# Mutating a minibinder against a TnsA N-terminal domain

A leucine on one of the target's helices lay at the middle of the site, where the first and third helices of a 70-residue minibinder met it. The target was a bacterial TnsA endonuclease N-terminal domain-containing protein, possibly just one domain of it.

Target sequence: MVASGSGEQKNFEWISKMKSANLENWIETALPEPVRRLKRSRLGVQISRFHSRKNQKSWGLESSIELDYAHFLEWSAEVVRFVPQPMEIEILQHGRRKAYVPDFLHISTKMDRTVTEIKPQGWDKSPFLVEKYEACKVELAFQGIKFQVLTDADIRRDELHRNLRHLYPSYKTSTPEQVLAVFAGLSRMNNRATVGELMALPNPPTYAACAAFAYENWVDIHSKPFGLSTVLEIGDEHADH

Starting binder: SRARRIRRFIEQLYDEAEATGNEEAMDVLAEAMRDLDEATARGDSATDSFRPGFFNPDFLESLLAILRRR

Backbone model:
């Protein structure tokens, strides 16, 4: 510690402010446990497990599109917490009460709660589904909860979903030190190098570290599959999400 | 912004250093954060050509060594 007492007070203030904001966010973002489903597949449908670092929980997901959306929620800087199958919603449709469990609930950094249902493209040409989801939207609005329907085209519109599946295993177990090694390699390469070039350095970062760097940092993961030819750089603005 | 992303990364390193009781790393990272904030407040547009002390190769290697000490 070399800074004067004034410098130490400034460092303490921003650290204290950071910790207070993180604690308040953690308390205010508690989510329900997933609703238990009794409909395990009897026709060979496979349940994929998703291990969420953001939520520190693991869940079974019933489809690949649900898995892709979970990866998106995990990656998105706007999303603080999420949970699959968050609650039953009772809706009245054609004089009958029906229970419905939506696919996801997430909380944004602005503390907005959003329920998401995933449907095939063209769902909105069914008057029945349109009526159902309008009823869901109204019911959730009474609780201050936003509602949206997303399609596979919304979730899989570019290379992002494939890259997130590829990068996440490395990111999930990564440490900030591993990512720092990538920054150190880049600083020796004039702040720009391919993954392959970084891994050819003496004492190189690992491929996993480069993948974790790309997951959280400033790399375009929308346009092309991530790999050895992917360019990493310091100060890339592409990672906004 | 670039400065915001760098700040978040330094905060992650600081949290790791704090969790492991690495006071030397904490001090170095806190000073790096202050230097970044001061450079940002000056509006130093030369950051694309020259990095704040954080992206200096010798500094990053030193920081790695400090973090890798048990």
């Amino acid at each position: 510690m070399v800074a004067s007492g004034s410098g130490e007070q400034k460092n303490f203030e921003w650290i204290s402010k950071m910790k207070s904001a993180n604690l308040e966010n953690w308390i205010e973002t508690a989510l329900p446990e997933p609703v238990r489903r009794l409909k395990r597949s009897r026709l060979g449908v496979q349940i994929s497990r998703f291990h969420s670092r953001k939520n520190q929980k693991s869940w079974g997901l019933e489809s690949s599109i649900e898995l892709d959306y979970a990866h998106f929620l995990e990656w998105s800087a706007e999303v603080v917490r999420f949970v699959p199958q968050p609650m039953e919603i009772e809706i009245l449709q054609h004089g009958r009460r029906k229970a419905y469990v939506p696919d996801f609930l997430h909380i944004s950094t602005k503390m907005d709660r959003t329920v998401t249902e995933i449907k095939p493209q063209g769902w909105d040409k069914s008057p029945f589904l349109v009526e159902k989801y309008e009823a869901c939207k109204v019911e959730l609005a009474f609780q201050g909860i936003k509602f949206q329907v997303l399609t596979d085209a919304d979730i899989r519109r570019d290379e992002l979903h494939r890259n997130l599946r590829h990068l996440y295993p490395s990111y999930k177990t990564s440490t900030p030190e591993q990512v720092l090694a990538v920054f150190a390699g880049l600083s020796r390469m004039n702040n720009r190098a391919t993954v392959g070039e970084l891994m050819a350095l003496p004492n190189p970062p690992t491929y996993a570290a480069c993948a974790a760097f790309a997951y959280e940092n400033w790399v375009d993961i929308h346009s092309k599959p991530f790999g050895l030819s992917t360019v990493l750089e310091i100060g890339d603005e592409h990672a906004d999400h | 912004s670039r400065a915001r992303r760098i700040r978040r990364f330094i905060e992650q390193l600081y949290d790791e250093a704090e969790a492991t009781g690495n006071e030397e790393a904490m001090d170095v990272l806190a000073e790096a954060m202050r230097d970044l904030d001061e450079a940002t407040a000056r509006g130093d547009s030369a950051t694309d050509s020259f990095r704040p002390g954080f992206f200096n190769p010798d500094f990053l290697e030193s920081l790695l060594a400090i973090l890798r000490r048990r």

All structures were computed, as was every verdict on whether binding rose, fell or held; nothing was measured. Each mutant was made from, and compared with, the best design up to that point, called the parent sequence.

## L63N

Leu63, on binder helix 3, rested against the central target leucine, Leu180. Replacing it with asparagine was predicted to be very harmful. No reliable binding pose emerged, probably because a short polar amide is a poor partner for a leucine.

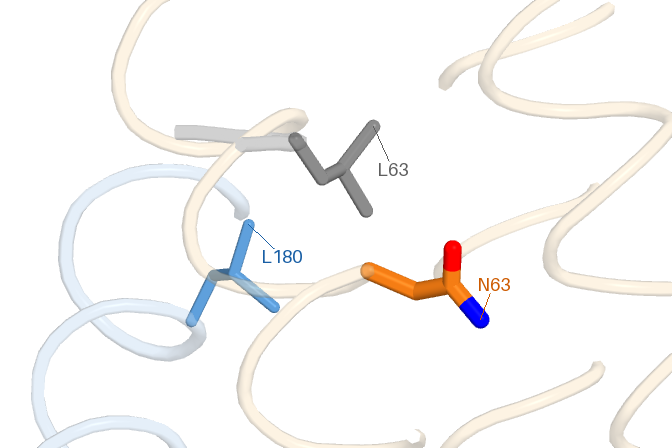
L63N beside target Leu180, with the old side chain gray, the new one orange and target residues blue. Each close-up shows one of several predicted models, with close polar atoms joined by dashes; some don't hold up in repeat predictions, and the text doesn't count them.

## R2H

Near the start of binder helix 1, Arg2 lay against target Gly235. R2H was predicted to be harmless, though no improvement. Histidine hydrogen-bonded to the Gly235 backbone and also touched target Asp236 and Glu237, so extra contact at this edge did not evidently pay.

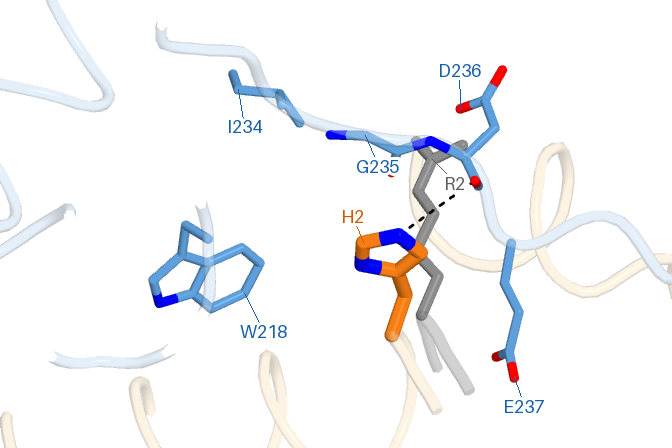
R2H with target Gly235, Asp236 and Glu237.

## S1K and E16I

The binder's Ser1 had no consistent target contact, while Glu16 in helix 1 grazed target Thr175, Pro176 and Glu177. The double mutant was a far poorer predicted binder and could not be placed with confidence. Such faint original contacts did not explain the loss, and neither mutation was tried alone.

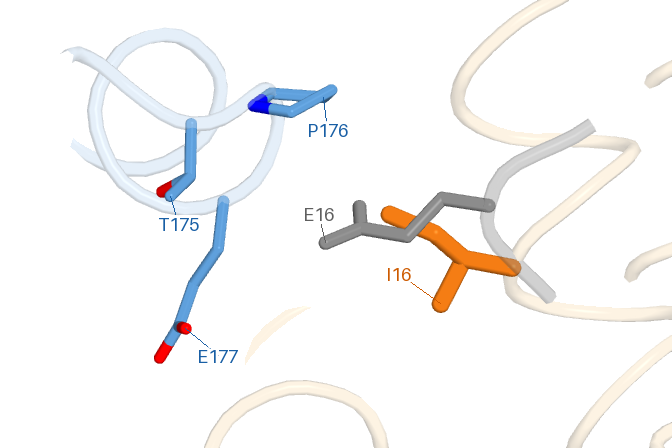
E16I with target Thr175, Pro176 and Glu177.

## L64F and R68Y

On binder helix 3, Leu64 sat against target Glu177, Leu180 and Ala181, and Arg68 formed a salt bridge with Glu177. Making both aromatic gave a poorer predicted binder. Phe64 kept the same partners, while Tyr68 touched Glu177 and Leu180 and traded the salt bridge for a hydrogen bond to the Glu177 backbone. The binder shifted, and its Leu13 came off Leu180. Added bulk, the lost charge pair or both may have been responsible.

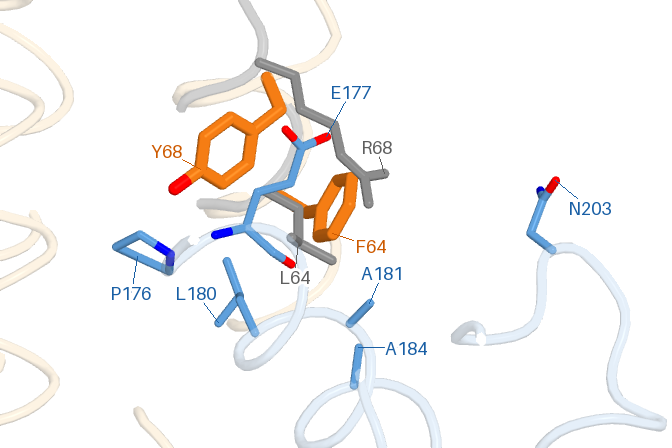
L64F and R68Y with target Glu177, Leu180 and Ala181.

## D27E

Asp27, in binder helix 2, made no lasting contact with the target. Lengthening it to glutamate was predicted to be harmless. The new residue kept the charge and likewise stayed off the interface, and the parent sequence was retained.

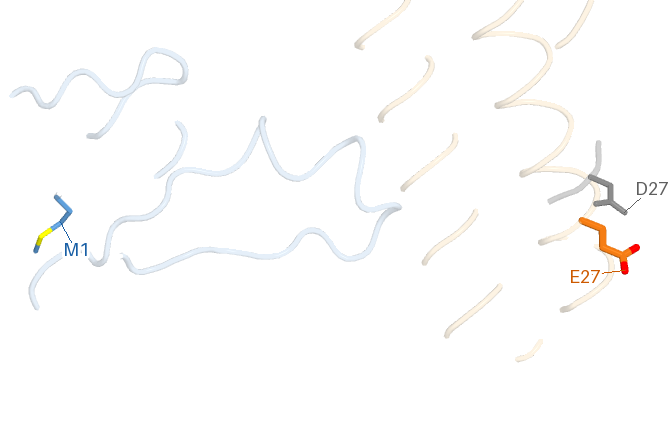
D27E with target Met1.

## E31L and L64Y

Glu31 in binder helix 2 had no regular target partner, whereas Leu64 met target Glu177, Leu180 and Ala181. Together these mutations were predicted to be very harmful, leaving no trustworthy pose. Both mutants with a ring at position 64 fared badly, suggesting limited room there, but each carried a second mutation.

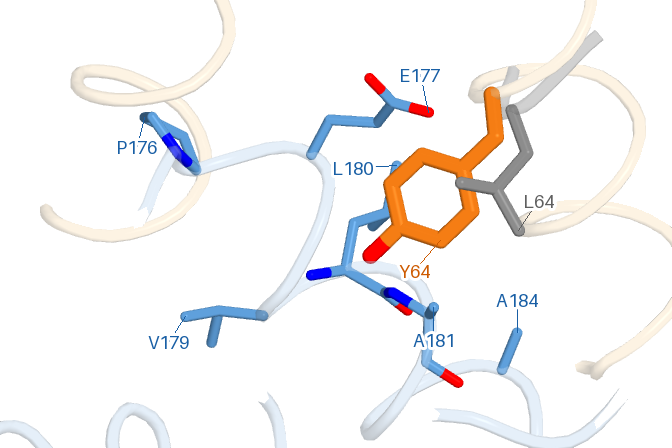
L64Y with target Glu177, Leu180 and Ala181.

## F9I and L13W

Phe9 of binder helix 1 covered target Pro176, Val179, Leu180 and Phe183; a turn along, Leu13 touched Pro176 and Leu180. This mutant was a much poorer predicted binder, with no dependable placement. Shrinking one side chain while enlarging the other plausibly spoiled the fit to this hydrophobic patch, though their separate effects were unknown.

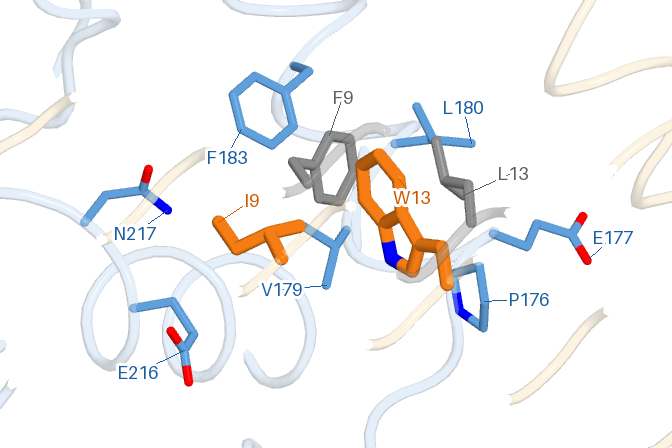
F9I and L13W with target Pro176, Val179, Leu180 and Phe183.

## L63F

The binder's Leu63, next to target Leu180, was changed to phenylalanine. The mutation was predicted to be severely harmful, and the complex had no convincing arrangement. With both a polar amide and a large hydrophobic ring faring badly, the position appeared to need leucine's size and shape as well as its nonpolar character.

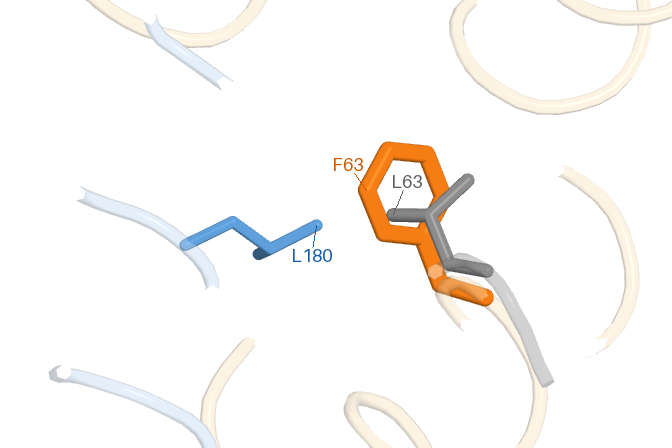
L63F with target Leu180.

## R5K

Arg5 in binder helix 1 leaned on target Trp218 and made a salt bridge with target Asp240. R5K was a far better predicted binder and became the parent sequence. Lysine gave up the salt bridge but stayed on Trp218 and hydrogen-bonded to the backbone of target Glu216 and Asn217. Elsewhere, binder Arg2, Phe9 and Phe54 gained contacts with target Glu237, Trp218 and Leu180, respectively. The compact amino group may have suited those backbone carbonyls better than arginine's broad tip, letting neighboring residues settle closer.

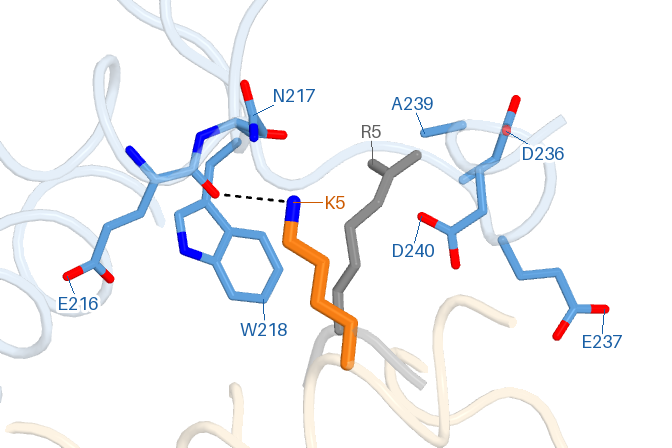
R5K with target Glu216, Asn217, Trp218 and Asp240.

## Q12N and D58N

Gln12 in binder helix 1 touched target Pro176, and Asp58 in helix 3 paired with target Arg188. Asparagine at both positions was predicted to be harmless, and the parent sequence stayed. Asn12 still reached Pro176, while Asn58 lost steady contact with the target. That salt bridge seemed dispensable, perhaps because binder Glu61 also paired with Arg188.

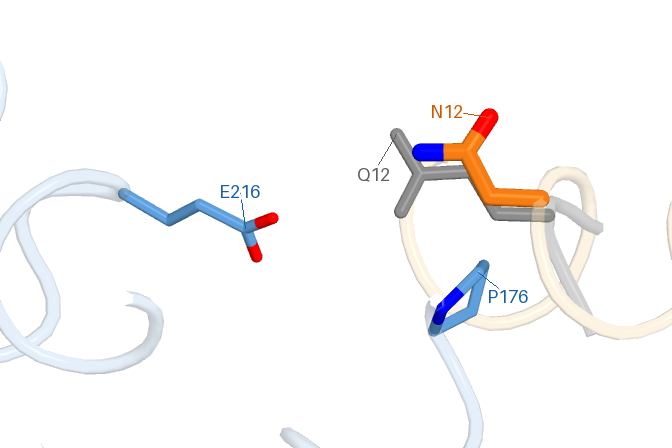
Q12N with target Pro176 and Glu216.

## K5E and E16Q

In the parent sequence, Lys5 lay on target Trp218 and bonded to the Glu216 and Asn217 backbone, while binder Glu16 hydrogen-bonded to the backbone of target Glu177. The pair of mutations was predicted to be highly harmful, and no credible pose was found. Glutamate cannot donate lysine's hydrogen bonds and would bring negative charge to an acidic region. That made K5E the likelier cause, although E16Q could not be excluded.

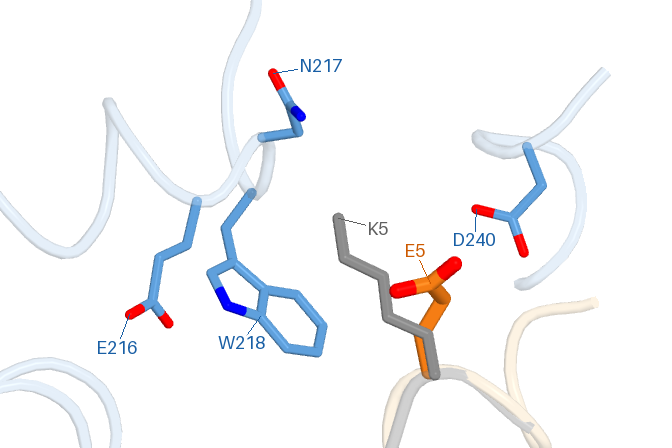
K5E with target Glu216, Asn217, Trp218 and Asp240.

## E16Y and M26Q

Binder Glu16 had its hydrogen bond to the target Glu177 backbone, and Met26 in helix 2 had no stable target contact. The double mutant was a better predicted binder, and both mutations entered the parent sequence. Tyr16 spread over target Trp14, Thr175, Pro176 and Glu177, Gln26 stayed off the interface, and binder Arg2 lost touch with target Glu237. The ring's broader packing was the more plausible source of the gain, but it was never tested without M26Q.

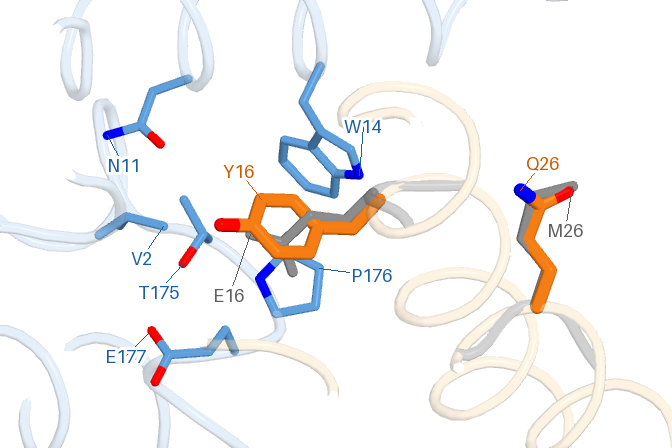
E16Y and M26Q with target Trp14, Thr175, Pro176 and Glu177.

## F55I and L67A

From a binder loop, Phe55 contacted target Phe183 and Ile234, while Leu67 in helix 3 only brushed target Glu177 and Leu180. Trimming both produced a far poorer predicted binder whose position on the target was uncertain. The lost ring may have mattered most, though Leu67 could also have supported the binder's own fold.

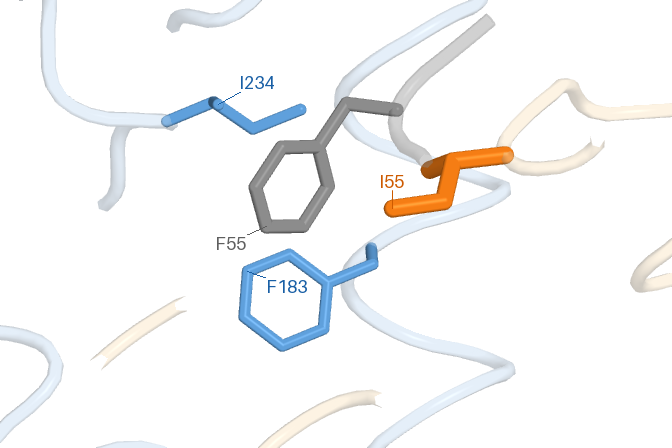
F55I with target Phe183 and Ile234.

## L13H

Binder Leu13 nestled against target Pro176 and Leu180. Histidine there was predicted to be very harmful, with no well-defined pose. A rigid polar ring probably fitted badly between these nonpolar side chains, which was also consistent with the earlier mutant carrying L13W.

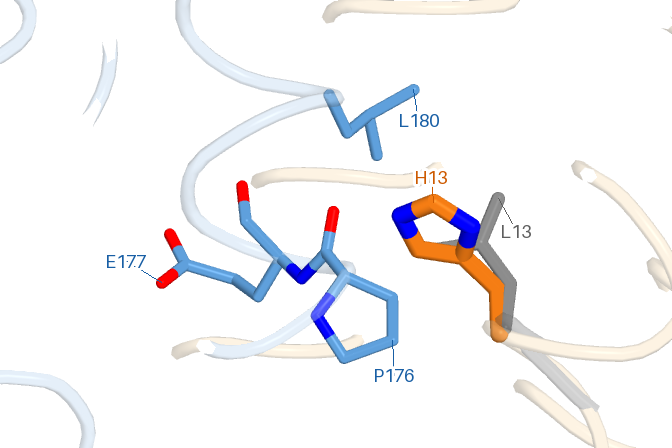
L13H with target Pro176, Glu177 and Leu180.

## Q12K

The binder's Gln12 rested on target Pro176. Q12K was predicted to be harmless but no more, and was not carried forward. Lys12 kept the Pro176 contact and added a salt bridge to target Glu216, while binder Lys5 lost its hydrogen bond to that residue's backbone. The gain and loss may have cancelled.

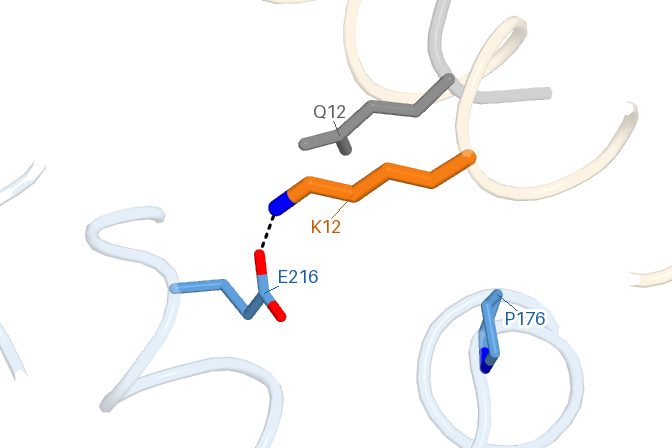
Q12K with target Pro176 and Glu216.

## The final design

The best design carried R5K, E16Y and M26Q. It was a far better predicted binder than the starting sequence, with a confidently modelled interface.

Final binder: SRARKIRRFIEQLYDYAEATGNEEAQDVLAEAMRDLDEATARGDSATDSFRPGFFNPDFLESLLAILRRR

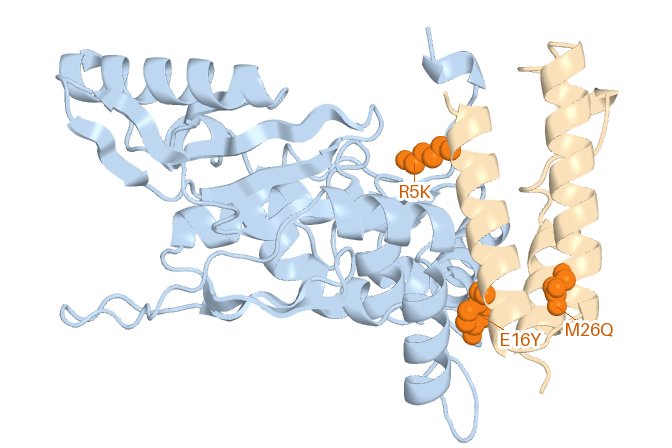
The final complex, with the target pale blue, the binder pale orange and side chains that differ from the start as orange spheres.

## What this target wanted from a binder

The predictions favored closely fitted hydrophobic side chains over target Pro176, Leu180 and Phe183, supplied by binder Phe9, Leu13, Phe55, Leu60, Leu63 and Leu64. Single mutations supported leucine at 13 and 63. The evidence for positions 9, 55 and 64 came only from double mutants, and Leu60 was never varied.

Around that core, they favored lysine at binder position 5, beside target Trp218 and the Glu216 and Asn217 backbone, and probably tyrosine at 16, reaching target Trp14. Binder Glu61 and Arg68 kept salt bridges to target Arg188 and Glu177, though their worth was not isolated. Positions 2, 12, 27 and 58 tolerated the substitutions tried, and new contacts at 2 and 12 brought no predicted gain.

The changes to avoid were polar or bulkier replacements for the leucines around target Leu180 and, less certainly, smaller residues at binder positions 9 and 55 or an acid at position 5.